A tyrosine on a loop of ribosome-recycling factor offers a binder both an aromatic ring to lean on and a hydroxyl for hydrogen bonding. Around it, this target presents a tryptophan, methionines and several polar side chains.

Target sequence: MSDAFDINDLKRRMEGAVNALKHDLGGLRTGRASASLLEPITIEAYGSTMPINQVANISVPESRMLSVSVWDKSMVGAVERAIRDSGLGLNPITDGMTLRIPLPELNEQRRKELVKIAHQYAEQGRIAARHVRRDGMDQLKKLEKDSVISQDESRVLSEKVQKLTDDTIAEMDKIVAVKEGEIMQV

Starting minibinder, 70 residues long: ESLEERLKREAKEEFLRLAKKHAGEKDPEKRHAKIFNEGFKIQLEYPTKEEQQLFSKHFIQFLSAYKESQ

Predicted starting complex, target first:
């Protein structure tokens, strides 16, 4: 009977929504250099897709400069291209196996625009979490109607689904607040 | 032995094993891809991102040197 409702499936889907939010926010350029700025960028190596930090060291030699030291000469071009084509407005300067990436200063209007985008991503995440909640609650209503679970069992499981949802949304709100602070900081 | 010294040693051991394992593949591009992709799977088994990065760094540097010696 408990196999008819899988709370862990809902938990996995909620975690997926959080991870999607983290991925989307990672694509927003902040006003300061951080190795995390490049984390969403992937390359293809030997038929595998992998993040840049698995083929290169990313360092921050100056407050508005990133340095990417690629470990294999054959991957330098792919890394440069991925950074240039990322949509982050980055223009790497290649020097052997090292890419230097100056970060232009964001003006206030651009920072406000990025904050607006960050909140749009957060709303998409909250909508996804609420969709997972609705699906779970609908499953519980059907199981109760079909007498697969009791009214008391349905109430307990519904409370667990609601708490999972509330915890997920709270986590998303924290993630966005951190990102907003990073964007508004020079 | 520091963490980086340990991961360098372990990456070398795995690289040499994989290079020997795939020595029979005569197409260098296929051979290098097999070595790389198996090494990537091994690095994912390390418990921390720091260990994964240190393994990848040294493993890829060993592969790069191997490719140049070909």

All structures and effects on binding here are a prediction model's estimates, presumably sensible but never measured.

From binder helix 2, His32, Ala33, Phe36 and Asn37 gather around the target's Tyr46. Binder helix 3 runs past the target's Gln54, Trp71 and Asp72. Each candidate is made from the running best and compared with it.

## Position 56

What happens when binder serine 56 changes to valine? The calculation strongly disfavors it. Ser56, on helix 3, hydrogen-bonds to the target's Gln54, whereas the valine candidate has no reliable placement. Losing the hydroxyl or adding a branched side chain could be responsible. Serine stays.

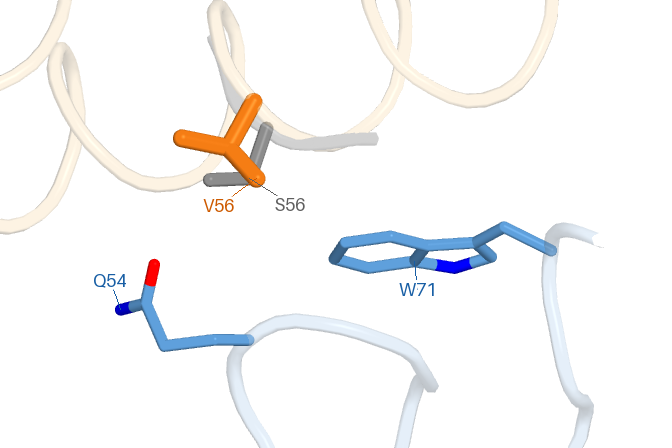
Serine 56 to valine, with the old side chain gray, the new one orange, and target residues Gln54 and Trp71 blue. Only one of the repeated predictions is pictured each time, with dashes for its possible hydrogen bonds; only those that persist from model to model count as bonds in the text.

## Position 57

How does changing binder lysine 57 to threonine fare? Predicted binding is greatly reduced. Lys57, on helix 3, lies against the target's Trp71, and with threonine the docking becomes uncertain. Lysine's long hydrocarbon stem and charged tip both suit an aromatic ring, and threonine probably cannot replace them. Lysine is kept.

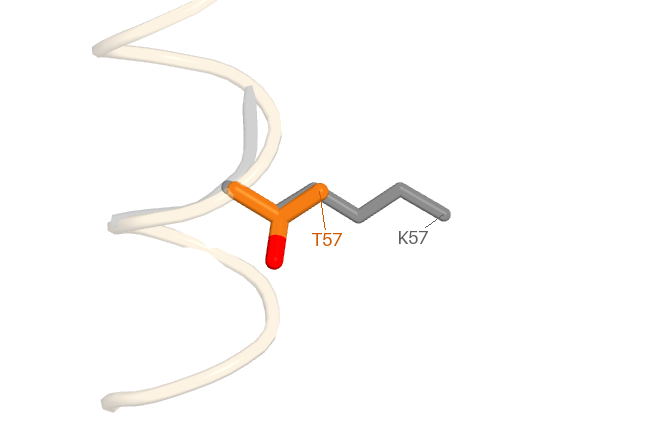
Lysine 57 to threonine, with the old binder overlaid on the new pose and no target residue near enough to draw.

## Positions 60 and 63

What if helix 3 takes two changes, isoleucine 60 to valine and leucine 63 to phenylalanine? The pair is superior by the score and enters the running best. Binder Ile60 touched the target's Val55, Trp71 and Asp72, while the shorter valine keeps only Trp71. Binder Leu63 had no lasting partner, but phenylalanine reaches the target's Tyr46. The meeting of rings may outweigh the lost packing, though this candidate cannot separate the changes.

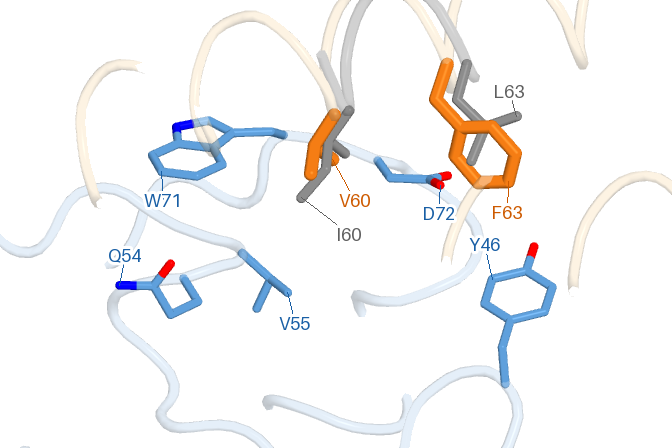
Isoleucine 60 to valine and leucine 63 to phenylalanine, with target Tyr46, Gln54, Val55, Trp71 and Asp72.

## Positions 32 and 37

On helix 2, what comes of changing histidine 32 to leucine and asparagine 37 to serine? Predicted binding is reduced, and neither is kept. Leucine still meets the target's Tyr46, as histidine did. Binder Asn37, however, hydrogen-bonded to that tyrosine's backbone and to target Ser48, and serine merely grazes Ser48. Binder Ala33 also loses Tyr46. The missing hydrogen bonds are a plausible cause, but the leucine may contribute.

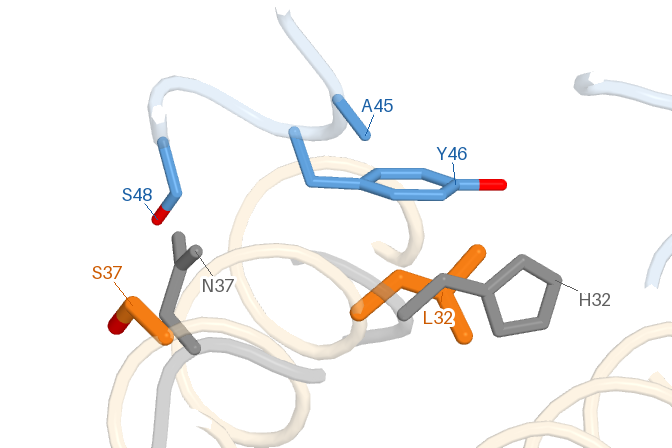
Histidine 32 to leucine and asparagine 37 to serine, beside target Ala45, Tyr46 and Ser48.

## Positions 36 and 60

How does the binder respond to changing phenylalanine 36 to tyrosine and valine 60 to asparagine? This candidate is far inferior by the score and is dropped. Phe36, on helix 2, nestles among the target's Ala45, Tyr46, Met50 and Met75, and binder Val60 rests on target Trp71. After the changes, the model finds no trustworthy arrangement. Both add polar groups to largely oily contacts, where shedding water is costly, so either could be at fault.

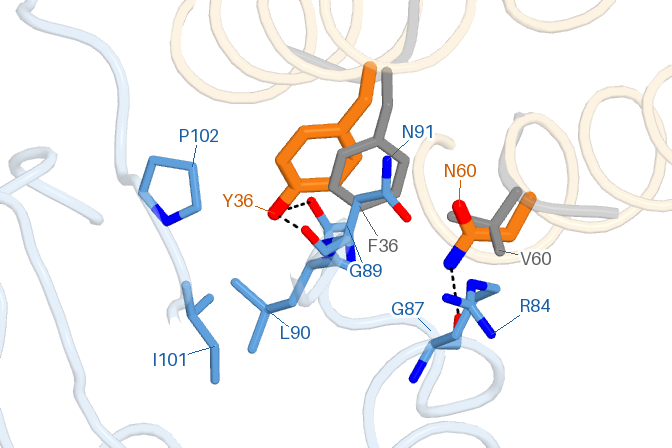
Phenylalanine 36 to tyrosine and valine 60 to asparagine, with the old binder overlaid on the new pose near target residues including Arg84, Leu90 and Ile101.

## Position 64

Does changing binder serine 64 to alanine matter? Predicted binding is essentially unchanged, so serine remains. Both small residues sit against the target's Asp72 from helix 3. Binder Gln53 gains a hydrogen bond to target Asn57, and binder Ser56 and Val60 pick up target Trp71 and Asp72 respectively, without net benefit. The hydroxyl appears dispensable.

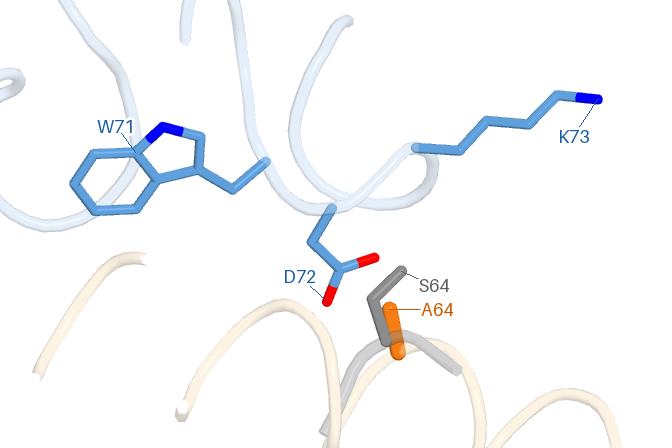
Serine 64 to alanine, with target Trp71, Asp72 and Lys73.

## Position 64 again

And what about changing the same serine 64 to isoleucine? It is heavily disfavored by the calculation and set aside. Serine fitted beside the target's Asp72, but the isoleucine candidate cannot be placed with confidence. Since alanine is tolerated, the likely problem is greasy bulk crowding a charged group.

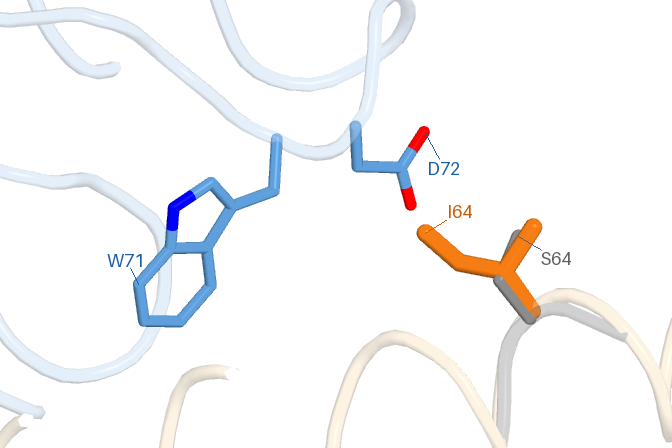
Serine 64 to isoleucine, with the old binder overlaid on the new pose near target Trp71 and Asp72.

## Position 63

What follows from changing binder phenylalanine 63 to leucine alone? The result is inferior by the score, so phenylalanine stays. Leucine does touch the target's Tyr46 here, and binder Val60 gains target Asp72. Yet binder His32 loses Tyr46, and binder Phe36 loses target Ala45. The broader aromatic side chain may seat this whole region better.

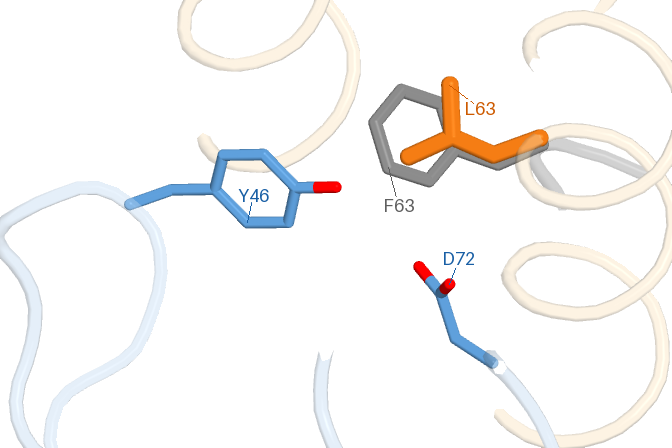
Phenylalanine 63 to leucine, beside target Tyr46 and Asp72.

## Position 67

Further along helix 3, what does changing lysine 67 to histidine do? It reduces predicted binding, and lysine is retained. Lys67 hydrogen-bonds to the target's Tyr46 and Ser74 and forms a salt bridge with its Asp72. Histidine keeps only the bond to Tyr46, while binder His32 and Ala33 slip off that tyrosine. Being shorter and mostly neutral, histidine probably lacks the reach and charge for this spot.

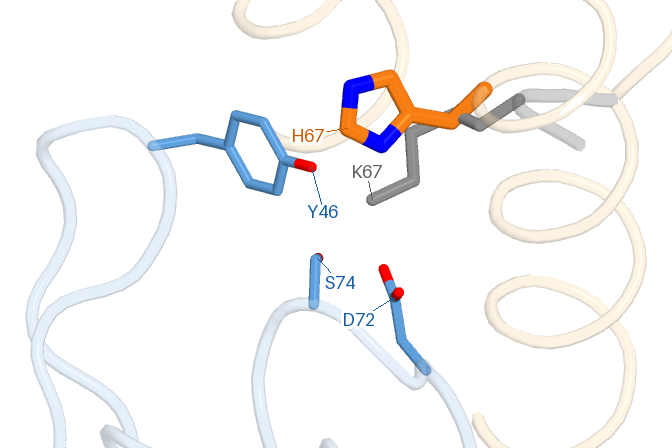
Lysine 67 to histidine, with target Tyr46, Asp72 and Ser74.

## Position 40

What is the effect of changing phenylalanine 40 to arginine on helix 2? The calculation favors it, and it joins the running best. Arginine lies against the target's Met50, as phenylalanine did, while binder Ser56 shifts its hydrogen bond to the backbone of target Gln54. Arginine's stem may preserve the packing while its charged tip better suits the polar surroundings.

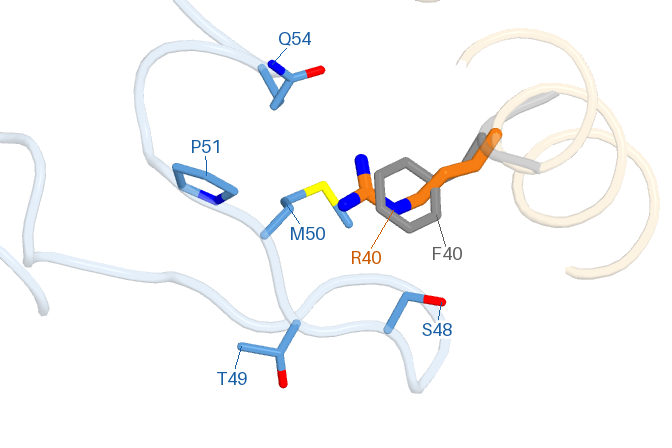
Phenylalanine 40 to arginine, among target Ser48, Thr49, Met50, Pro51 and Gln54.

## Position 57 again

Where does changing binder lysine 57 to valine lead? The candidate is far inferior by the score and is discarded. Valine still touches the target's Trp71, and binder Ser56 now does too, so the contacts do not explain the drop. Valine and threonine are both short, uncharged and branched near the backbone, which suggests that length, charge or helix stability matters here.

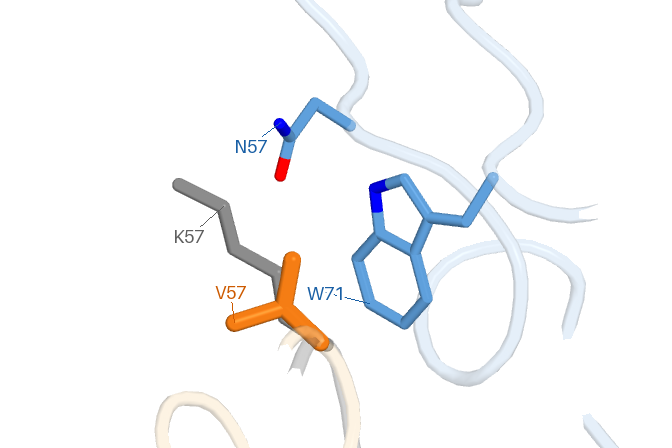
Lysine 57 to valine, beside target Asn57 and Trp71.

## Position 60

How does changing binder valine 60 to isoleucine turn out? Predicted binding is improved, and the starting residue returns to the running best. Valine reached only the target's Trp71, whereas isoleucine also meets its Val55 and Asp72, probably filling the space better. This suggests that the earlier pair gained through Phe63 and in spite of Val60.

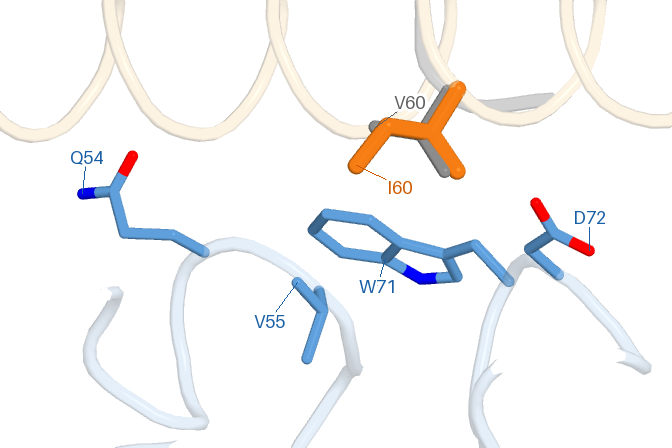
Valine 60 to isoleucine, with target Gln54, Val55, Trp71 and Asp72.

## Position 45

What does the calculation make of changing glutamate 45 to lysine on helix 2? It is slightly favored and carried forward. Neither residue holds a steady contact with the target, and binder Ile60 loses target Asp72. The contacts leave this small gain unexplained, though reversing the charge could act at a distance.

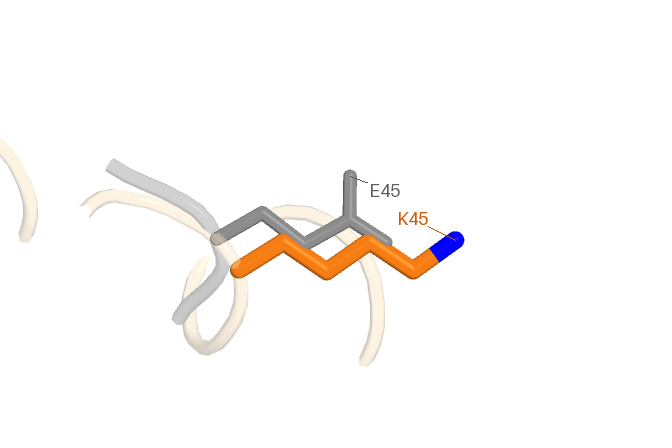
Glutamate 45 to lysine, with no target residue near enough to draw.

## Positions 54 and 63

What results from changing leucine 54 to phenylalanine and phenylalanine 63 to leucine, both on helix 3? Predicted binding is reduced, and the running best stands. Position 54 makes no stable target contact with either side chain, and position 63 lets go of the target's Tyr46. Binder Glu68 gains packing and a salt bridge with target Lys73, while binder Ser64 loses a hydrogen bond to target Asp72. The decline agrees with that for Leu63 alone, though Phe54 may play a part.

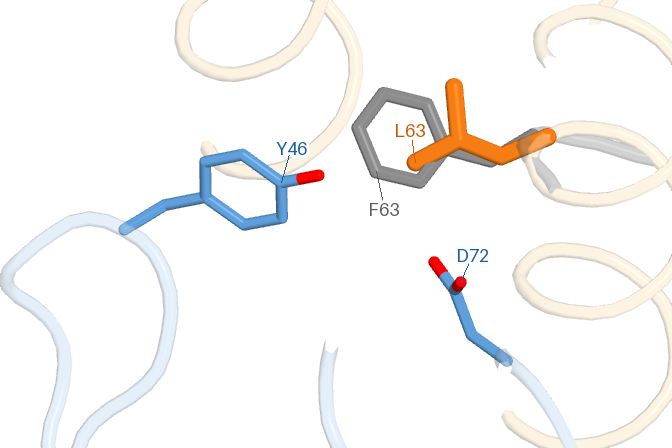
Phenylalanine 63 to leucine, shown with target Tyr46 and Asp72.

## The resulting design

The overall best sequence: ESLEERLKREAKEEFLRLAKKHAGEKDPEKRHAKIFNEGRKIQLKYPTKEEQQLFSKHFIQFFSAYKESQ

It carries phenylalanine 40 to arginine, glutamate 45 to lysine and leucine 63 to phenylalanine. By the score it is far superior to the start, and its interface is confidently predicted. In this model, binder Arg40 also hydrogen-bonds to the target's Gln54 and the backbone of its Thr49.

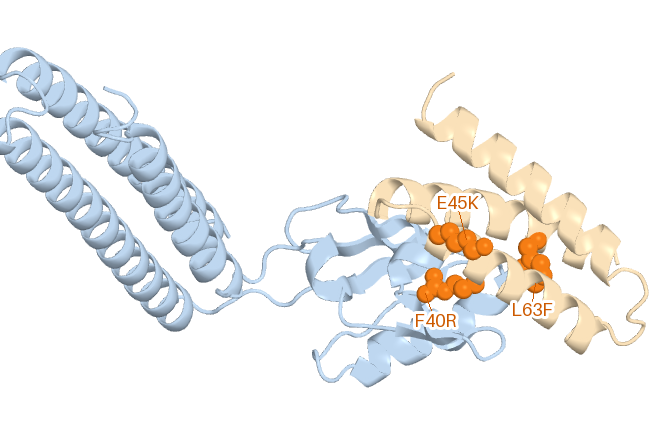
The whole final complex, with the target pale blue, the binder pale orange and side chains that differ from the start as orange spheres.

The predictions favor a binder that surrounds the target's Tyr46, with phenylalanine at 63 and a lysine at 67 that also pairs with target Asp72. Binder His32, Phe36 and Asn37 complete this patch and seem worth keeping, although they were changed only in pairs. Against the target's Trp71, the preference is for a long lysine at 57 and isoleucine at 60. Near its Met50 and Gln54, it is for arginine at 40 and serine at 56. Binder position 64 does best small, and lysine at 45 adds a little.

The same predictions argue against short, branched side chains at binder positions 56 and 57, greasy bulk at 64, leucine at 63, histidine at 67, and making 36 and 60 more polar together.